Minibinder variants against ParE

The target was the plasmid stabilization protein ParE from Alphaproteobacteria.

Target sequence: MTWRLTKAANADLVRILRESKKLFGAVRAAAYGREFRAAFDFLAEHPRAARERRDLSPPVRLHPVRSHVIVYVVDESDDVAVVRIRHAREDWIVNPV

Starting binder: MKKSRSSNATGEFMFRFIEFIVALDTGSDEESRSKARERMARFFEKYKDKVDPEIFEDYREFFEEIMRERYR

Modelled complex:
Amino acid sequence: MTWRLTKAANADLVRILRESKKLFGAVRAAAYGREFRAAFDFLAEHPRAARERRDLSPPVRLHPVRSHVIVYVVDESDDVAVVRIRHAREDWIVNPV
Amino acid sequence: MKKSRSSNATGEFMFRFIEFIVALDTGSDEESRSKARERMARFFEKYKDKVDPEIFEDYREFFEEIMRERYR
């Protein structure tokens, strides 16, 4: 089982790391990037660790990393597609993708 | 027979870019703008054909922002 980022999710990650670097410097931004990488690896090994939120449109699975949430789906091959990375408090409740 | 190693080229690119930026940001104060660009150009060339072009461009723009901040 593997993981991949959609174009939108990758743009989210770059923006988050760019903002983190601006606020906290390169070393702490890199640490955050490594935490995202570790989370992606974990989800590839345990793709259904988070339950599917069928109450959201479209249905997605959510995995938190610090102040952000990985929004992902599992395809028919049990591969993980990360579709967005949203801020935990506000952005995903209205539009999860 | 050795197991083939799983490779996610985009994940590898992202991780190595992050480590490269840390090295640039915390590295020797003697590195010139032209040397930093040359190192990154070699890195980008290695991954240019292995990564989705739009994703590649997002990281290239991030690098240019870093260069503007470091070499004002």

All structures and effects on binding described here came from computed models of the complex, and none were measured.

With G11I, the binder was predicted to hold the target less firmly. G11, in the binder's first helix, had made a backbone hydrogen bond to target R37. Isoleucine lay against target R4 and L5 instead, the binder shifted, and its F15 and E19 lost target R34. The added bulk apparently unsettled this version of the interface, and the starting binder was kept.

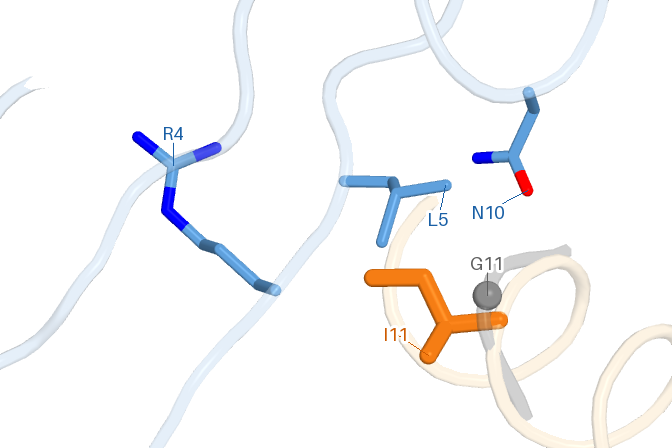
G11I near target R4, L5 and N10, with the old binder laid onto the new pose, the old residue gray, the new one orange and the target blue. Throughout, dashed lines are the polar contacts of just the one model drawn; some don't hold up in repeat predictions, and the text doesn't count them.

With K2S, N8K, R16K and T26N, the binder was expected to bind less tightly, and no reliable complex emerged. Of the four original residues, only N8 had made substantial contact, resting on target W3 and hydrogen bonding to its backbone. Losing that was a plausible cause, though untested alone. The changes were dropped.

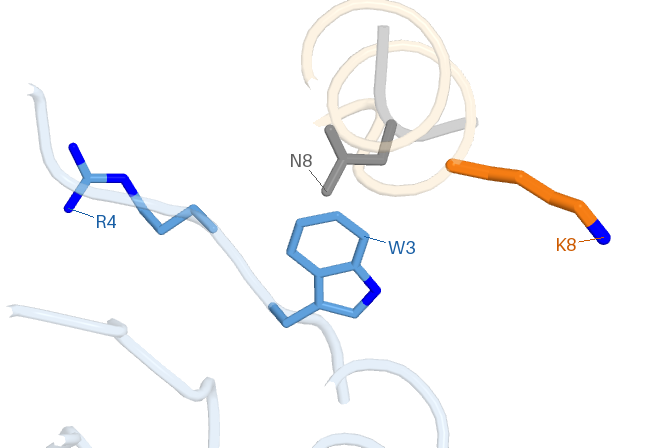
N8K beside target W3 and R4.

When R5F and V22P were made, predicted recognition of the target improved. Position 5, in the binder's opening loop, had no stable contact before or after. Proline at 22, in the first helix, kept valine's contacts with target V27 and A30 but lost A26, while binder F15 moved from target R34 to W3 and F40. That aromatic packing may have helped, but neither change could be credited alone. This became the best design so far.

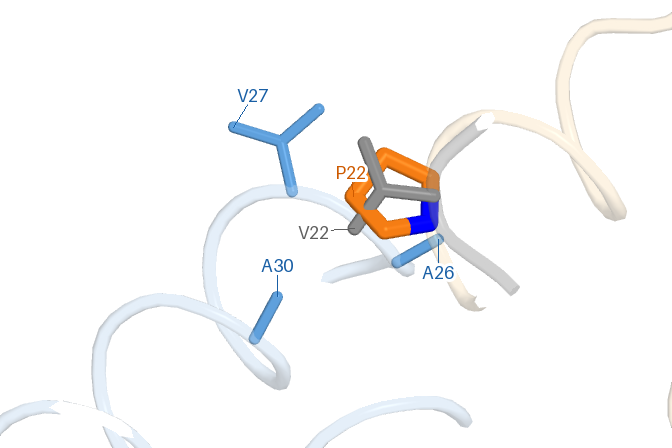
V22P with target A26, V27 and A30.

With I55V, the modelled binder held the target about as firmly. The shorter side chain, in the third helix, still touched target N10 but no longer reached K7, suggesting that this contact mattered little here. I55 was retained.

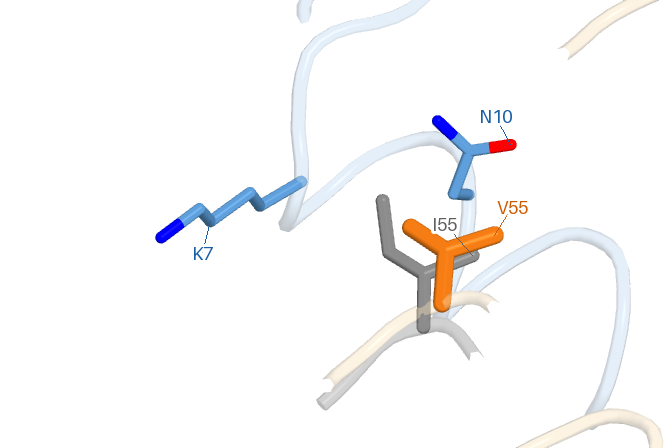
I55V with target K7 and N10.

With E19V, P22S, I55V and E69F, the binder was expected to bind far less tightly and could not be placed with confidence. The variant removed two salt bridges, from binder E19 to target R34 and from binder E69 to target K21, along with the proline that sat on target V27 and A30. Since I55V had been tolerated alone, suspicion fell on the other three. None was kept.

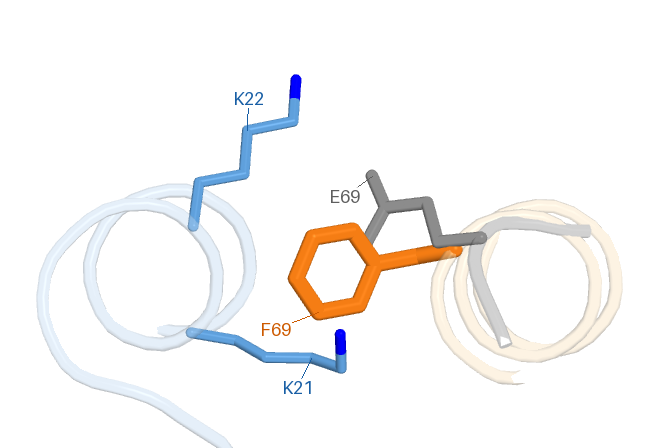
E69F near target K21 and K22, with the variant laid onto the earlier design's pose.

When F62H was made, predicted recognition deteriorated sharply, leaving no trustworthy binding position. From the binder's third helix, F62 had covered target V14, L17, R18 and K21. Histidine is smaller and more polar, and probably could not substitute on a patch formed by two hydrophobic residues and the carbon stems of two basic ones. F62 stayed.

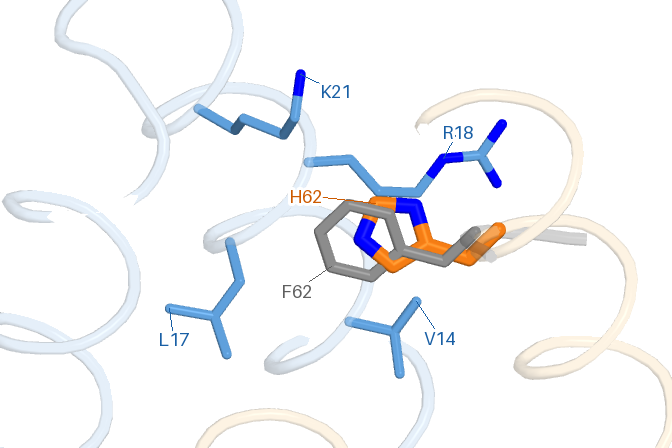
F62H with target V14, L17, R18 and K21, the variant laid onto the earlier design's pose.

With I18H, E19Q, D25L and E69D, the binder was predicted to hold the target far less firmly, and its placement was uncertain. Binder I18 had nestled against target L17, A30 and G33, a nonpolar surface likely to suit histidine poorly. The other changes neutralized or shortened acids that had paired with target R34 and K21. These effects could not be separated, and the set was discarded.

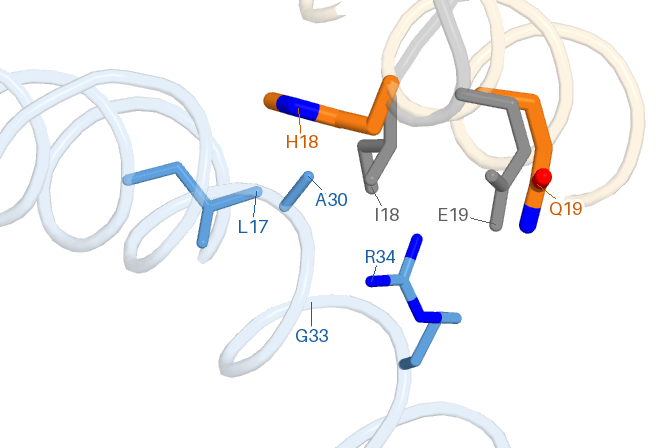
I18H and E19Q near target L17, A30, G33 and R34, with the variant laid onto the earlier design's pose.

With S4L, M14T, D25E and D58L, the binder was expected to bind more tightly. In the first helix, T14 traded methionine's packing on target L5 and L13 for a hydrogen bond to N10, and E25 kept the salt bridge to target K21 while also lying along its side chain. In the third helix, L58 reached target A11 as well as V14, a seemingly better match than aspartate for that nonpolar pair. Binder position 4 still made no lasting contact, but E54 and E61 gained salt bridges to target K7 and R18. The four changes went forward together as the best design so far.

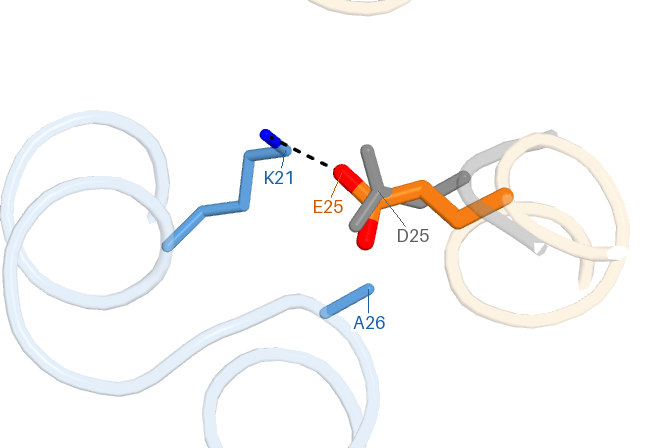
D25E with target K21 and A26.

When E54D and Y59M were made in the third helix, predicted recognition continued essentially unaltered. The shorter acid still paired with target K7. Methionine preserved tyrosine's contact with target V14 but gave up N10, so the tyrosine's hydrogen bond there seemed dispensable. Neither change was adopted.

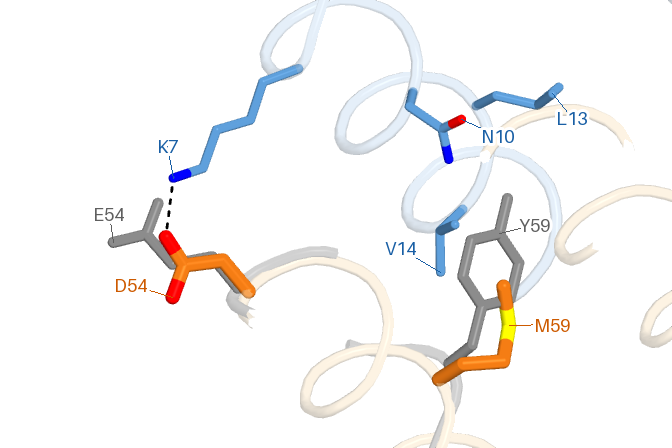
Y59M and E54D with target K7, N10, L13 and V14.

With I55V, L58I, F62D and E65A, the modelled binder held the target far less firmly and shifted position. D62 formed a salt bridge to target R18 but abandoned the broad contact made by phenylalanine, and A65 lost glutamate's bridge to that same arginine. Binder V55 slid to target V14, while I58 touched V14 and R18. The result fitted a need for a large hydrophobic residue at 62, although the other changes may have contributed. All were dropped.

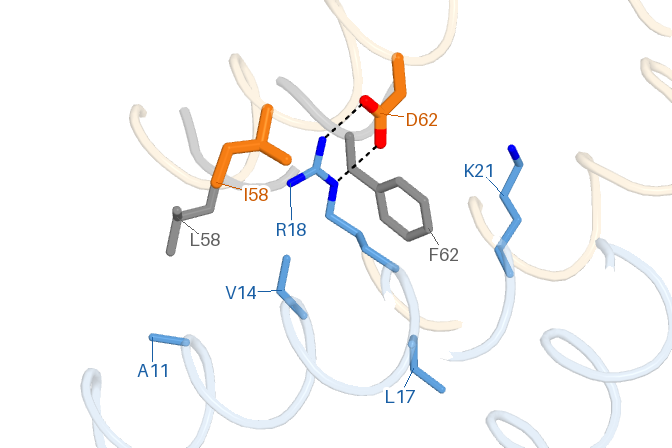
F62D and L58I with target A11, V14, L17, R18 and K21.

With I55F and E69R, the binder was expected to bind far less tightly. F55 touched the same target residues as isoleucine, K7, N10 and A11, but binder D52 lost its salt bridge to K7. R69 gave up glutamate's bridge to target K21 and found no other partner. Crowding at 55 or the reversed charge at 69 could have been responsible, and the pair was rejected.

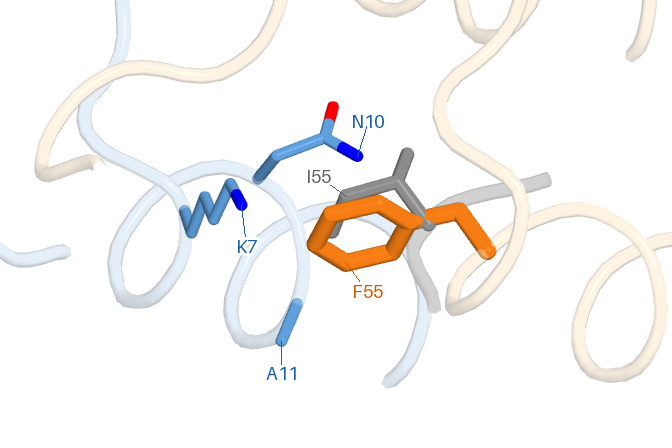
I55F with target K7, N10 and A11.

When S7W and T14N were made, predicted recognition deteriorated greatly. Tryptophan in the binder's opening loop lost serine's contact with target R4, while N14 still hydrogen bonded to target N10. Farther away, binder L58 left target V14 and binder E61 lost its bridge to R18. The contacts did not readily explain so large a drop. Neither change was kept.

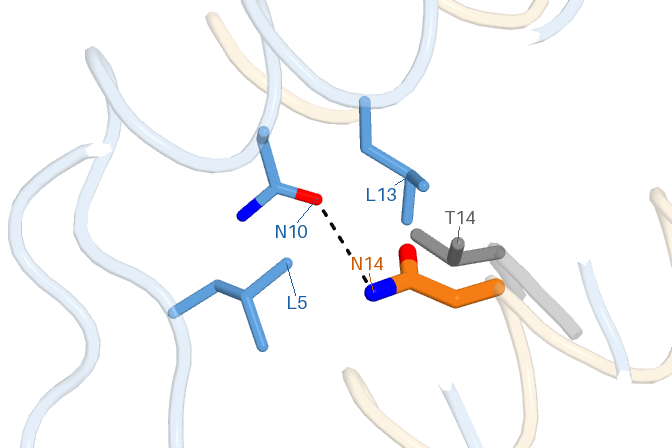
T14N with target L5, N10 and L13.

With G11I, now in a binder that had changed around it, the target was predicted to be held more firmly. Glycine had only grazed target W3, whereas isoleucine packed against both W3 and L5. The binder's opening loop also settled along the target, with K3 and L4 hydrogen bonding to K7 and L4 touching T6. The same change had hurt the starting binder, so the intervening changes, perhaps including the smaller residue at 14, had apparently made room for it. This became the best design so far.

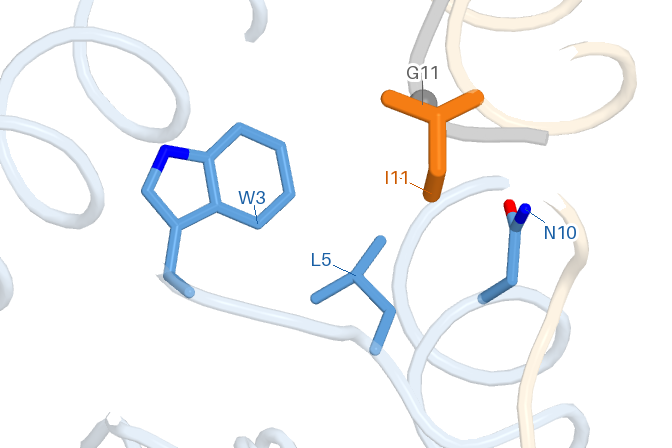
G11I with target W3, L5 and N10.

With L4K, F5L, I21F and E25D, the binder was expected to bind less tightly. Binder F5 had by now spread over target R4, L5, T6 and A81, and leucine reached only T6. K4 kept the backbone bond to target K7 but lost T6. In the first helix, F21 added target A29 and A30 to its contact with A26, while D25 lost the bridge to target K21. The losses seemed to outweigh the extra packing, and the variant was set aside.

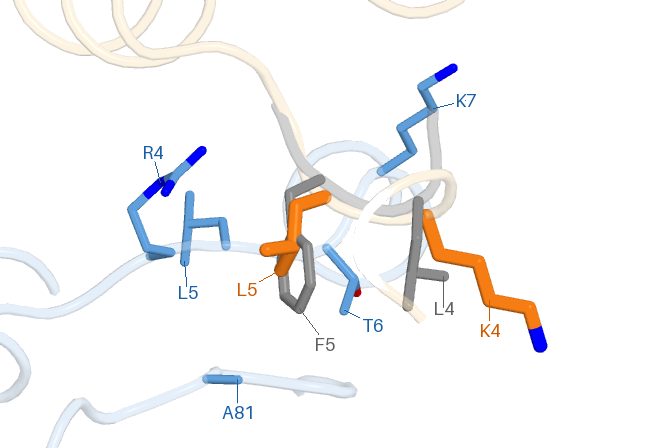
F5L and L4K with target R4, L5, T6, K7 and A81.

When S6V and E19D were made, predicted recognition was about the same. V6 preserved the loop's backbone bond to target L5 and exchanged serine's hydrogen bond to N10 for packing on L5 and K7. D19 bridged to target R34, which glutamate had no longer been contacting, but binder I11 lost target L5. Gains and losses may have cancelled, and neither change was adopted.

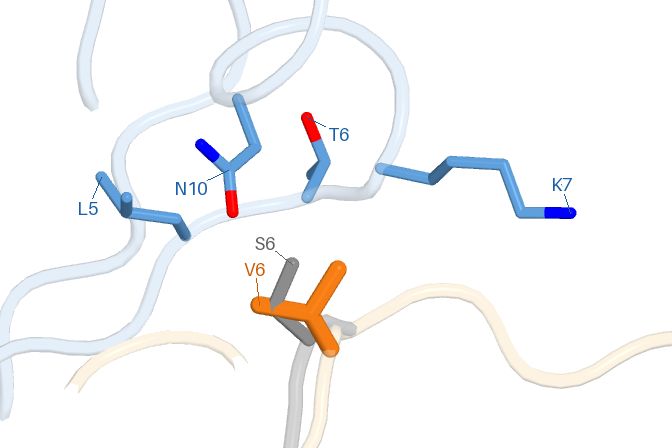
S6V with target L5, T6, K7 and N10.

With R33L and Y59L, the binder was predicted to hold the target about as firmly. Position 33, in the second helix, stayed out of the interface. Like methionine before it, L59 kept the contact with target V14 without hydrogen bonding to N10, again suggesting that a nonpolar side chain was enough. These changes were not carried forward.

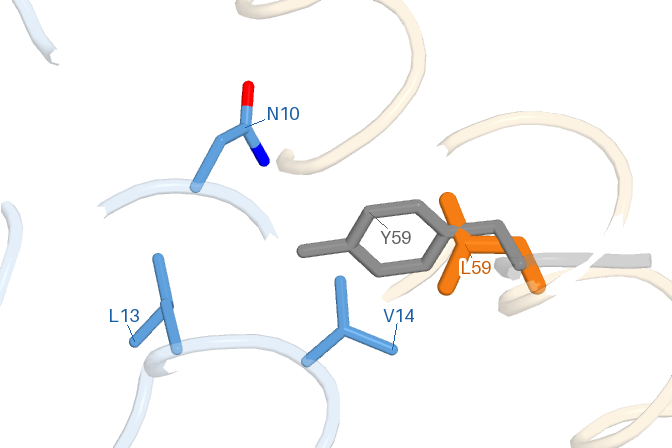
Y59L with target N10, L13 and V14.

The best design overall carried S4L, R5F, G11I, M14T, V22P, D25E and D58L. It was predicted to bind far more tightly than the starting binder, with a confidently modelled interface.

Final binder: MKKLFSSNATIEFTFRFIEFIPALETGSDEESRSKARERMARFFEKYKDKVDPEIFELYREFFEEIMRERYR

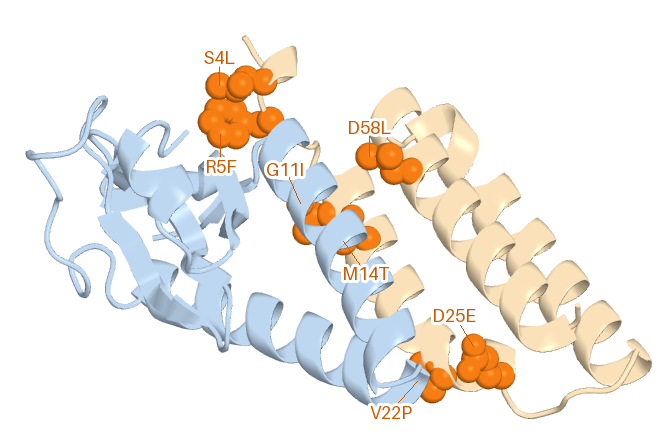
The final complex, with the target pale blue, the binder pale orange and side chains that differ from the start as orange spheres.

The predictions favored a binder that met ParE with two helices and a loop. In the third helix, the clearest requirement was the large nonpolar F62 over target V14, L17, R18 and K21. Binder I55 and L58 supported it, and position 59 tolerated tyrosine, methionine or leucine. The first helix supplied hydrophobic F15 against target L13, R37 and F40, I18 against L17 and A30, and P22 against V27 and A30, with the small polar T14 bonding to target N10. Isoleucine at 11 was favored only in the later setting. The loop formed backbone bonds to target L5 and K7 and laid the aromatic F5 across the neighboring surface.

Around this core, the models favored acids facing the target's basic residues: binder D52 at K7, E61 and E65 at R18, and E25 and E69 at K21. They argued most directly against a polar residue at 62. Less certainly, because the changes came in groups, they also argued against polarity at 18, large aromatics at 7 or 55, a smaller residue at 5, and removing, shortening or reversing the acids facing target K21.